The target is HPr, a small bacterial phosphocarrier protein involved in sugar uptake. The site is a mostly helical face where acidic side chains lie beside hydrophobic patches, and the binder is a nanobody.

Target sequence: MSEISQTVKITYESGLHARASTEFVRLAQRFEAEIKVSRSDGIGVDGKSIIAVMTLGAQLGDEIVIETVGSDAAEALEALIQLVRLDFHGV

Starting nanobody: EVQLVESGGGVVQPGGSLRLSCAASGFTISKYALYWYRQAAGIERELIASIFYKDIRLYVDSVKGRFTISRDNSENTMYLQMNSLRAEDTGLYYCTAKKLSRDGVYSDDDQYWGQGTLVTVSS

All structures and binding outcomes here are computed predictions, not measurements. Numbering is sequential along each chain, without an antibody scheme. Each mutant is built on the incumbent, the best design so far. Swapped residues are the binder's, and those they touch are the target's.

Q: F52 in CDR2 rests on target E78, A79 and Q82. In CDR3, G104 grazes I4 and A74, and Y106 covers A74, E75 and E78. Do F52I, G104N and Y106G leave predicted binding better or worse?

A: Better, and this mutant becomes the incumbent. I52 keeps the same partners, N104 brushes E78, and the G106 backbone hydrogen-bonds to E78 and R85. Binder L100 also settles against E75 and E78. Removing the tyrosine may let the loop lie closer, though no swap is isolated.

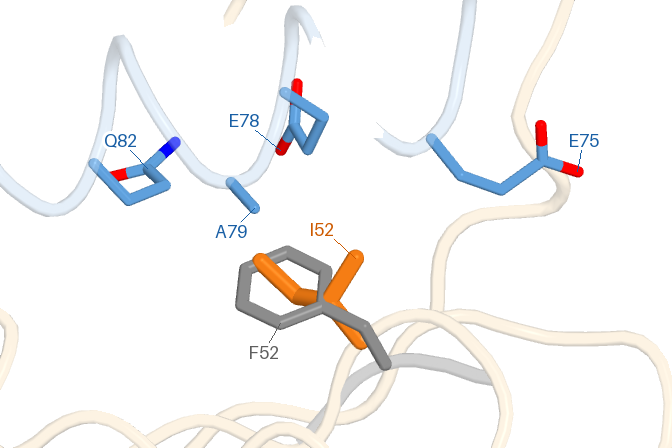
F52I beside target E75, E78, A79 and Q82, with the old side chain gray, the new orange and target residues blue. Dashes in these pictures mark polar contacts in a single prediction; a bond that most other predictions lack is treated as absent in the text.

Q: I52 touches E78, A79 and Q82, I56 touches L27, R30 and F31, and G106 bonds to E78 and R85. Do I52V, I56Q and G106F make a stronger binder, a weaker one, or no change?

A: Much weaker, as modelled. V52 loses E78, Q56 loses F31, and F106 trades the backbone bonds for contact with Q6, L77, E78 and I81. The ring apparently cannot repay these losses.

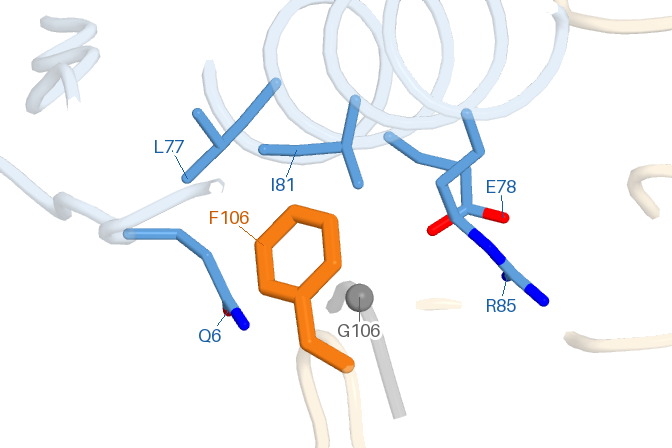
G106F near target Q6, L77, E78, I81 and R85.

Q: I52 lies against E78, A79 and Q82, while D110 has no stable partner. With I52T and D110G, is the binder expected to hold on as well?

A: No, less well. T52 turns to hydrogen-bond with E75, and G110 stays out of contact. Lost hydrophobic packing probably outweighs the salt bridges gained elsewhere.

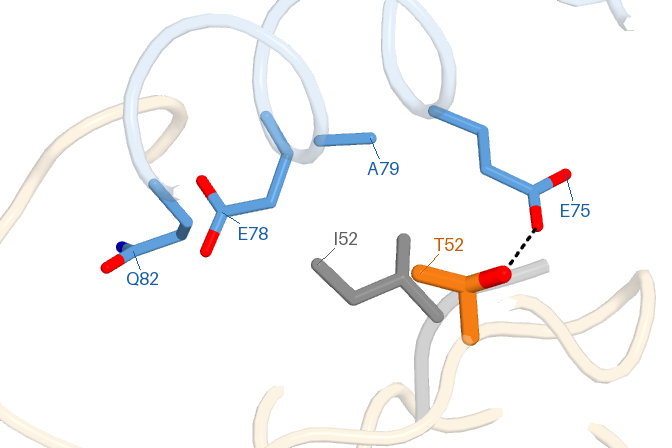
I52T near target E75, E78, A79 and Q82.

Q: L58 nestles against Q82, L83 and H89, and G106 bonds to E78 and R85. Is predicted binding better or worse with L58A and G106F?

A: Far worse. A58 only grazes L86 and H89, while F106 covers A74, E75 and E78 without the backbone bonds. Either loss could be responsible.

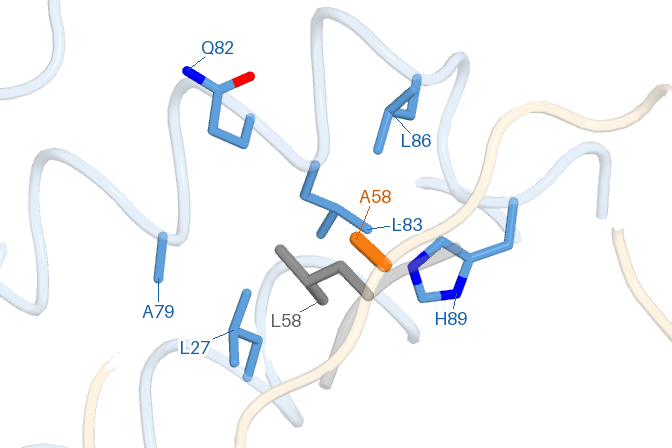
L58A near target Q82, L83, L86 and H89.

Q: Neither S50 nor R57 in CDR2 steadily touches the target. How do S50L and R57T sort: stronger, weaker or unchanged?

A: Stronger in the prediction, and both are carried forward. L50 reaches Q82, T57 makes no lasting contact, and neighbouring contacts shift. Leucine may fill space that serine left empty, but T57 could contribute indirectly.

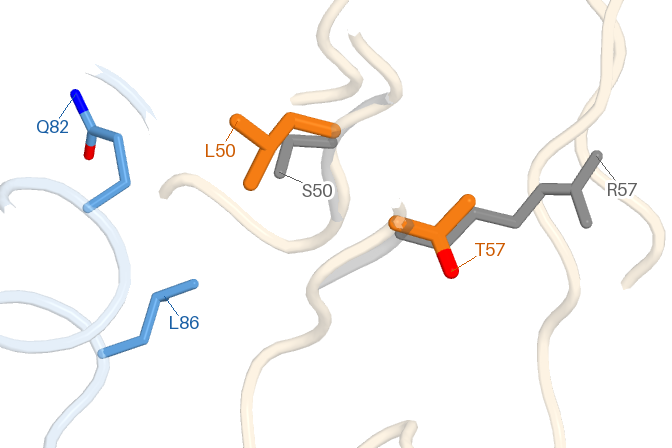
S50L and R57T with target Q82 and L86.

Q: Y35 in CDR1 hydrogen-bonds to E78, as does the G106 backbone. Does a Y35E, G106K mutant hold on as well?

A: No, its predicted hold is far weaker. E35 puts a negative charge near E78, which probably repels it, and K106 finds no steady partner.

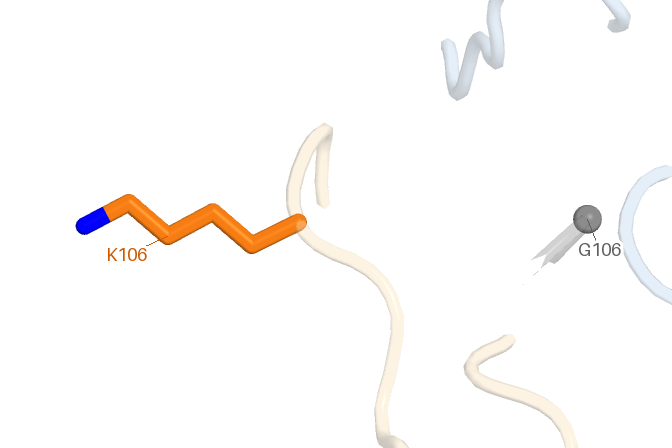
G106K, with the old binder laid onto the new pose.

Q: In CDR3, L100 covers A74, E75 and E78, R102 meets I4 and the E3 backbone, and V105 contacts Q6, A74, L77 and E78. Do L100F, R102L and V105I improve or worsen predicted binding?

A: They worsen it greatly. F100 loses A74, L102 loses the hydrogen bond to E3, and I105 keeps valine's contacts. That suggests the cost lies at 100 or 102.

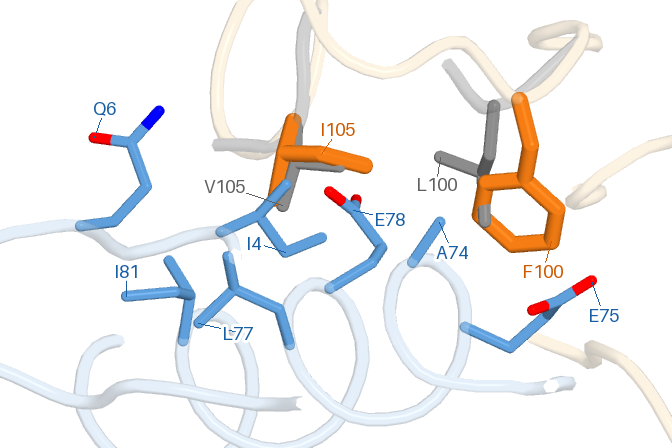
V105I and L100F near target Q6, A74, E75, L77 and E78.

Q: I56 leans on R30 and F31, while L100 and V105 share the surface around A74 and E78. Is an I56Q, L100K, V105K mutant stronger, weaker or unchanged?

A: Far weaker by prediction, with no reliable pose from which to read contacts. Replacing hydrophobic side chains with polar ones plausibly strips away needed packing.

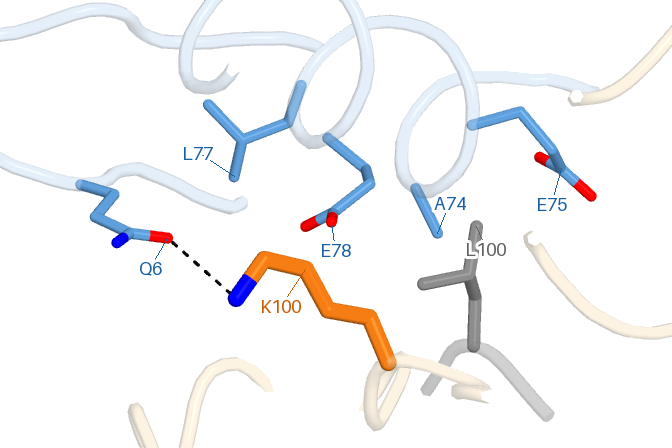
L100K with target A74, E75, L77 and E78.

Q: Y53 in CDR2 rests against D72 and E75. Does the Y53R mutant keep its predicted hold?

A: Yes, and improves it, becoming the incumbent. R53 forms salt bridges with D72 and E75 and lies against F31, while binder D55 gains a salt bridge to R30. Arginine seems to suit this acidic spot, offering both charge and a long stem for packing.

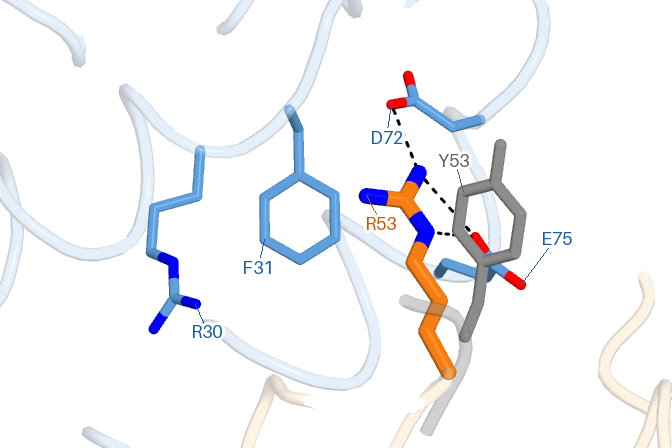
Y53R near target R30, F31, D72 and E75.

Q: Y59 skims L86 and H89, and L100 covers A74, E75 and E78. Do Y59H and L100R leave modelled binding better or worse?

A: Far worse. H59 skims the same residues, while R100 gains a salt bridge to E75 but loses A74 and E78. Here charge seems a poor substitute for leucine's fit.

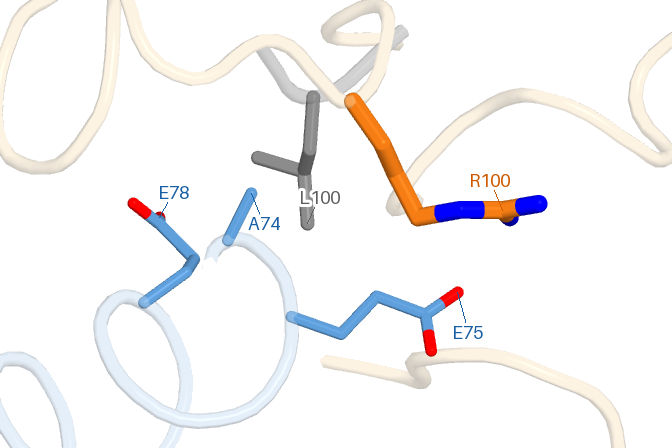
L100R near target A74, E75 and E78.

Q: I56 touches R30 and F31, and L100 spans A74, E75 and E78. Do I56L and L100N strengthen, weaken or preserve predicted binding?

A: They weaken it. L56 adds L27, but N100 retains only E78, so the polar asparagine is the likelier cause.

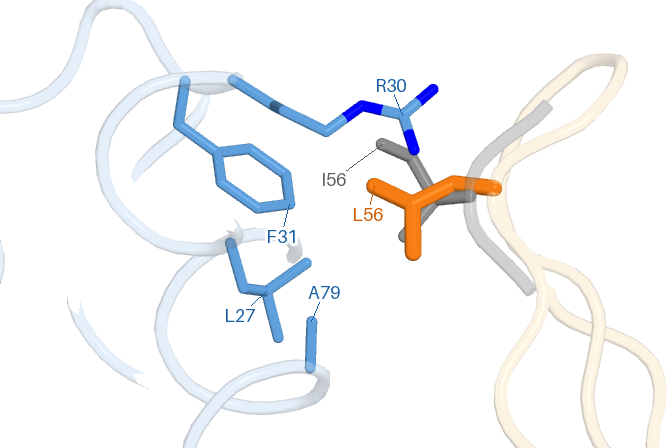
I56L near target L27, R30, F31 and A79.

Q: Y59 skims L86 and H89, N104 brushes E78, and G106 bonds to E78 and R85. With Y59T, N104E and G106Y, is the expected hold as good?

A: No, it is weaker. T59 behaves as before, but E104 and Y106 make no steady contact. Losing the backbone bonds at 106 may explain it.

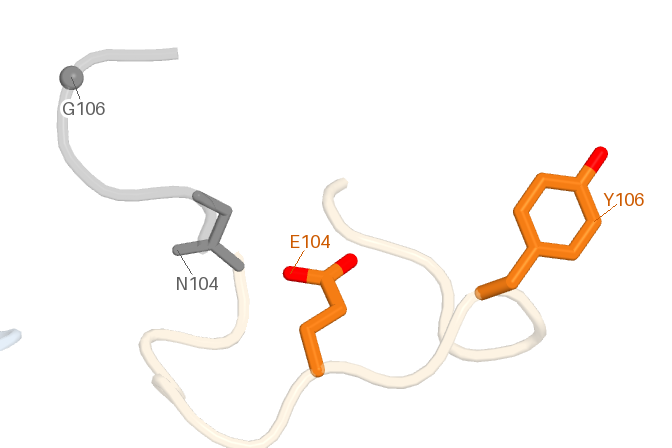
G106Y and N104E, with the old binder laid onto the new pose.

Q: L50 touches Q82, R102 engages S2, E3 and I4, and N104 brushes E78. Is computed binding better or worse with L50R, R102L and N104R?

A: Far worse. The binder cannot be placed with confidence, so contacts offer no explanation.

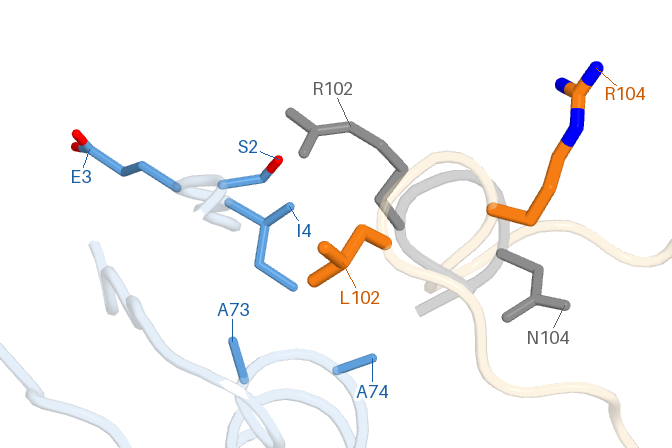
R102L and N104R with target S2, E3, I4 and A74.

Q: I52 now sits against E75, E78 and A79. Does I52K alone give a stronger binder, a weaker one, or no change?

A: A much weaker one is predicted, and its pose is uncertain. Despite the nearby acids, this spot probably needs a compact hydrophobic group and cannot accommodate a long, charged one.

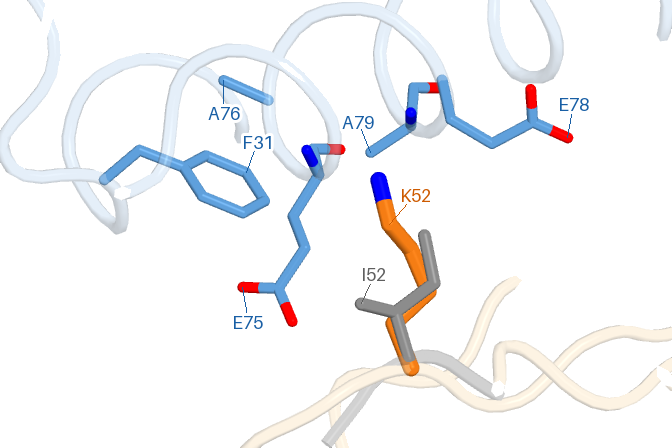
I52K laid onto the earlier design's pose, near target F31, E75, E78 and A79.

Q: Y35 bonds to E78, and G106 to E78 and R85. Does a Y35V, G106A mutant hold on as well?

A: No, far less well in the model. Neither new residue keeps steady contact. Valine lacks tyrosine's reach and hydroxyl, and even a methyl at 106 may disturb the loop.

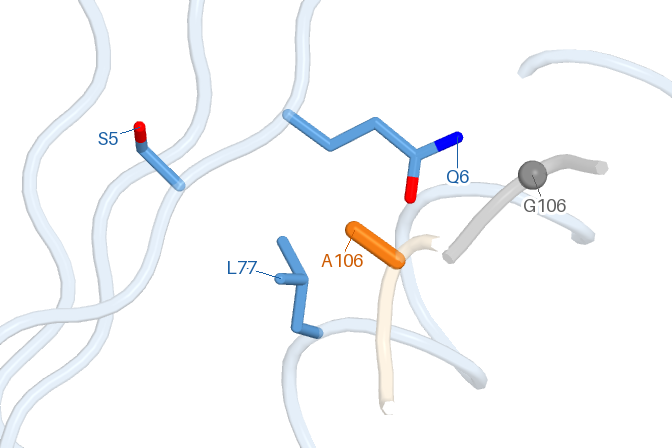
G106A near target S5, Q6 and L77, with the old binder laid onto the new pose.

Q: D55 meets R30 through a salt bridge and a backbone hydrogen bond. Does D55G leave binding better or worse?

A: Neither; predicted binding is about equal, and the incumbent stays. G55 keeps the backbone bond, suggesting that the salt bridge adds little.

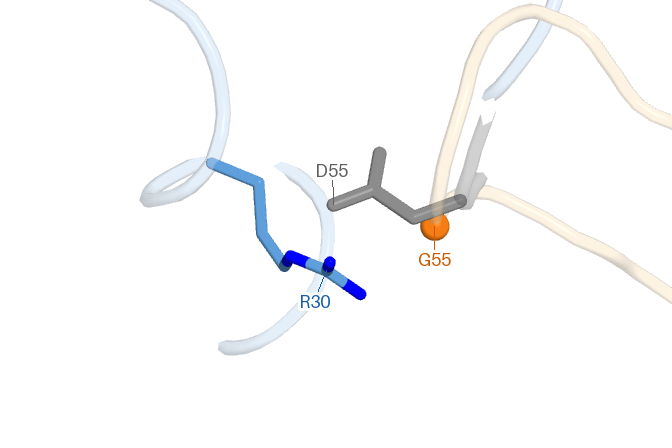
D55G beside target R30.

Q: L50 touches Q82, L100 covers A74, E75 and E78, and R102 hydrogen-bonds to S2 and E3. Where do L50Q, L100K and R102M fall: stronger, weaker or unchanged?

A: Far weaker, as computed. Q50 still touches Q82, K100 forms a salt bridge with E75 but leaves A74 and E78, and M102 touches S2 and I4 without hydrogen bonds. The CDR3 losses probably dominate.

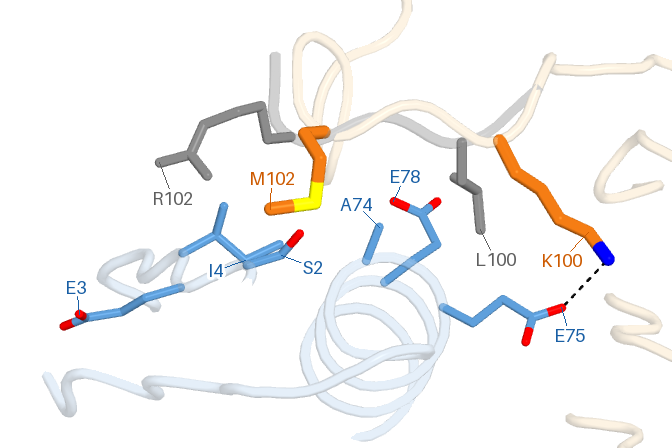
R102M and L100K near target S2, E3, I4, A74, E75 and E78.

Q: I52 contacts E75, E78 and A79, and G106 bonds to E78 and R85. With I52L and G106Y, is the predicted hold as good?

A: No, it is weaker. L52 loses E78, Y106 moves to S5, and binder R53 loses its salt bridge to D72. The altered shapes may shift how the binder sits.

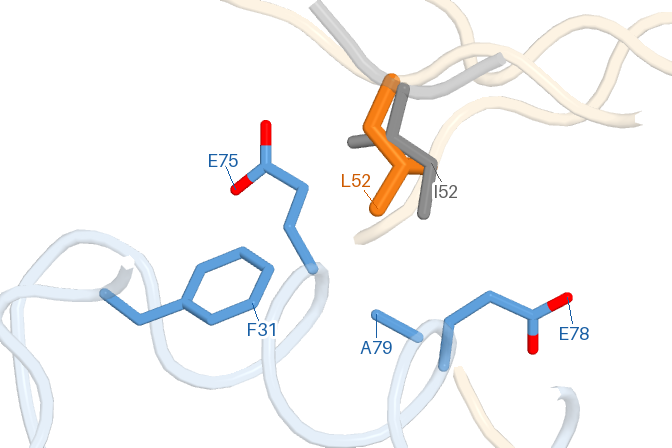
I52L near target F31, E75, E78 and A79.

Q: Y35 bonds to E78, and I56 leans on R30 and F31. Do Y35I and I56T leave predicted binding better or worse?

A: Worse. I35 loses E78, and T56 exchanges its packing for a hydrogen bond to R30, which apparently does not compensate.

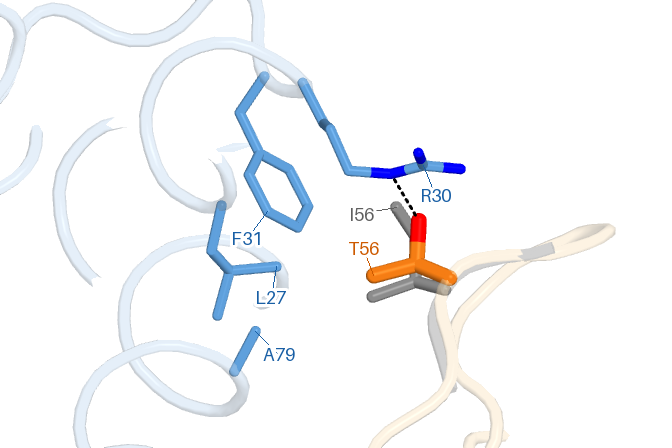
I56T near target L27, R30, F31 and A79.

The best design overall carries S50L, F52I, Y53R, R57T, G104N and Y106G, and is predicted to bind far better than the starting nanobody.

Final sequence: EVQLVESGGGVVQPGGSLRLSCAASGFTISKYALYWYRQAAGIERELIALIIRKDITLYVDSVKGRFTISRDNSENTMYLQMNSLRAEDTGLYYCTAKKLSRDNVGSDDDQYWGQGTLVTVSS

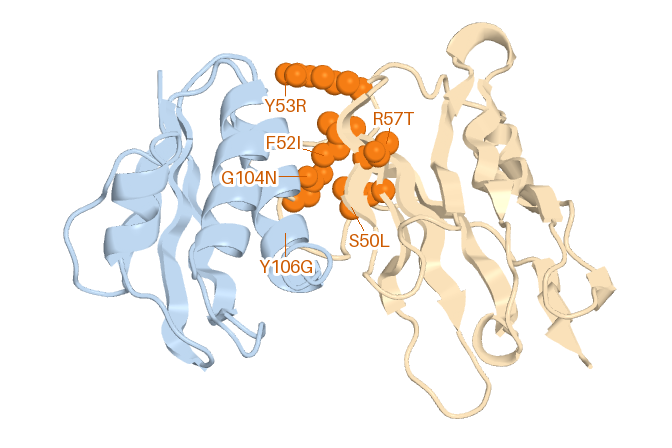
The final complex, with the target pale blue, the binder pale orange and side chains that differ from the start as orange spheres.

The predictions favor a binder that surrounds target E78 with polar partners: the Y35 hydroxyl, the K98 charge and the backbone of a glycine at 106. They favor aliphatic side chains along the helices, namely L50, I52, I56, L58, L100 and V105. Arginine suits position 53, facing target D72 and E75, and seems useful at 102, beside the target's N-terminus. The charge at binder position 55 appears dispensable.

They disfavor polar or charged residues at 52 and 100, even with target acids nearby, as well as losing the tyrosine at 35 or adding a side chain at 106. Only Y53R, I52K and D55G are tested alone, so the other preferences are inferred from contacts and grouped swaps.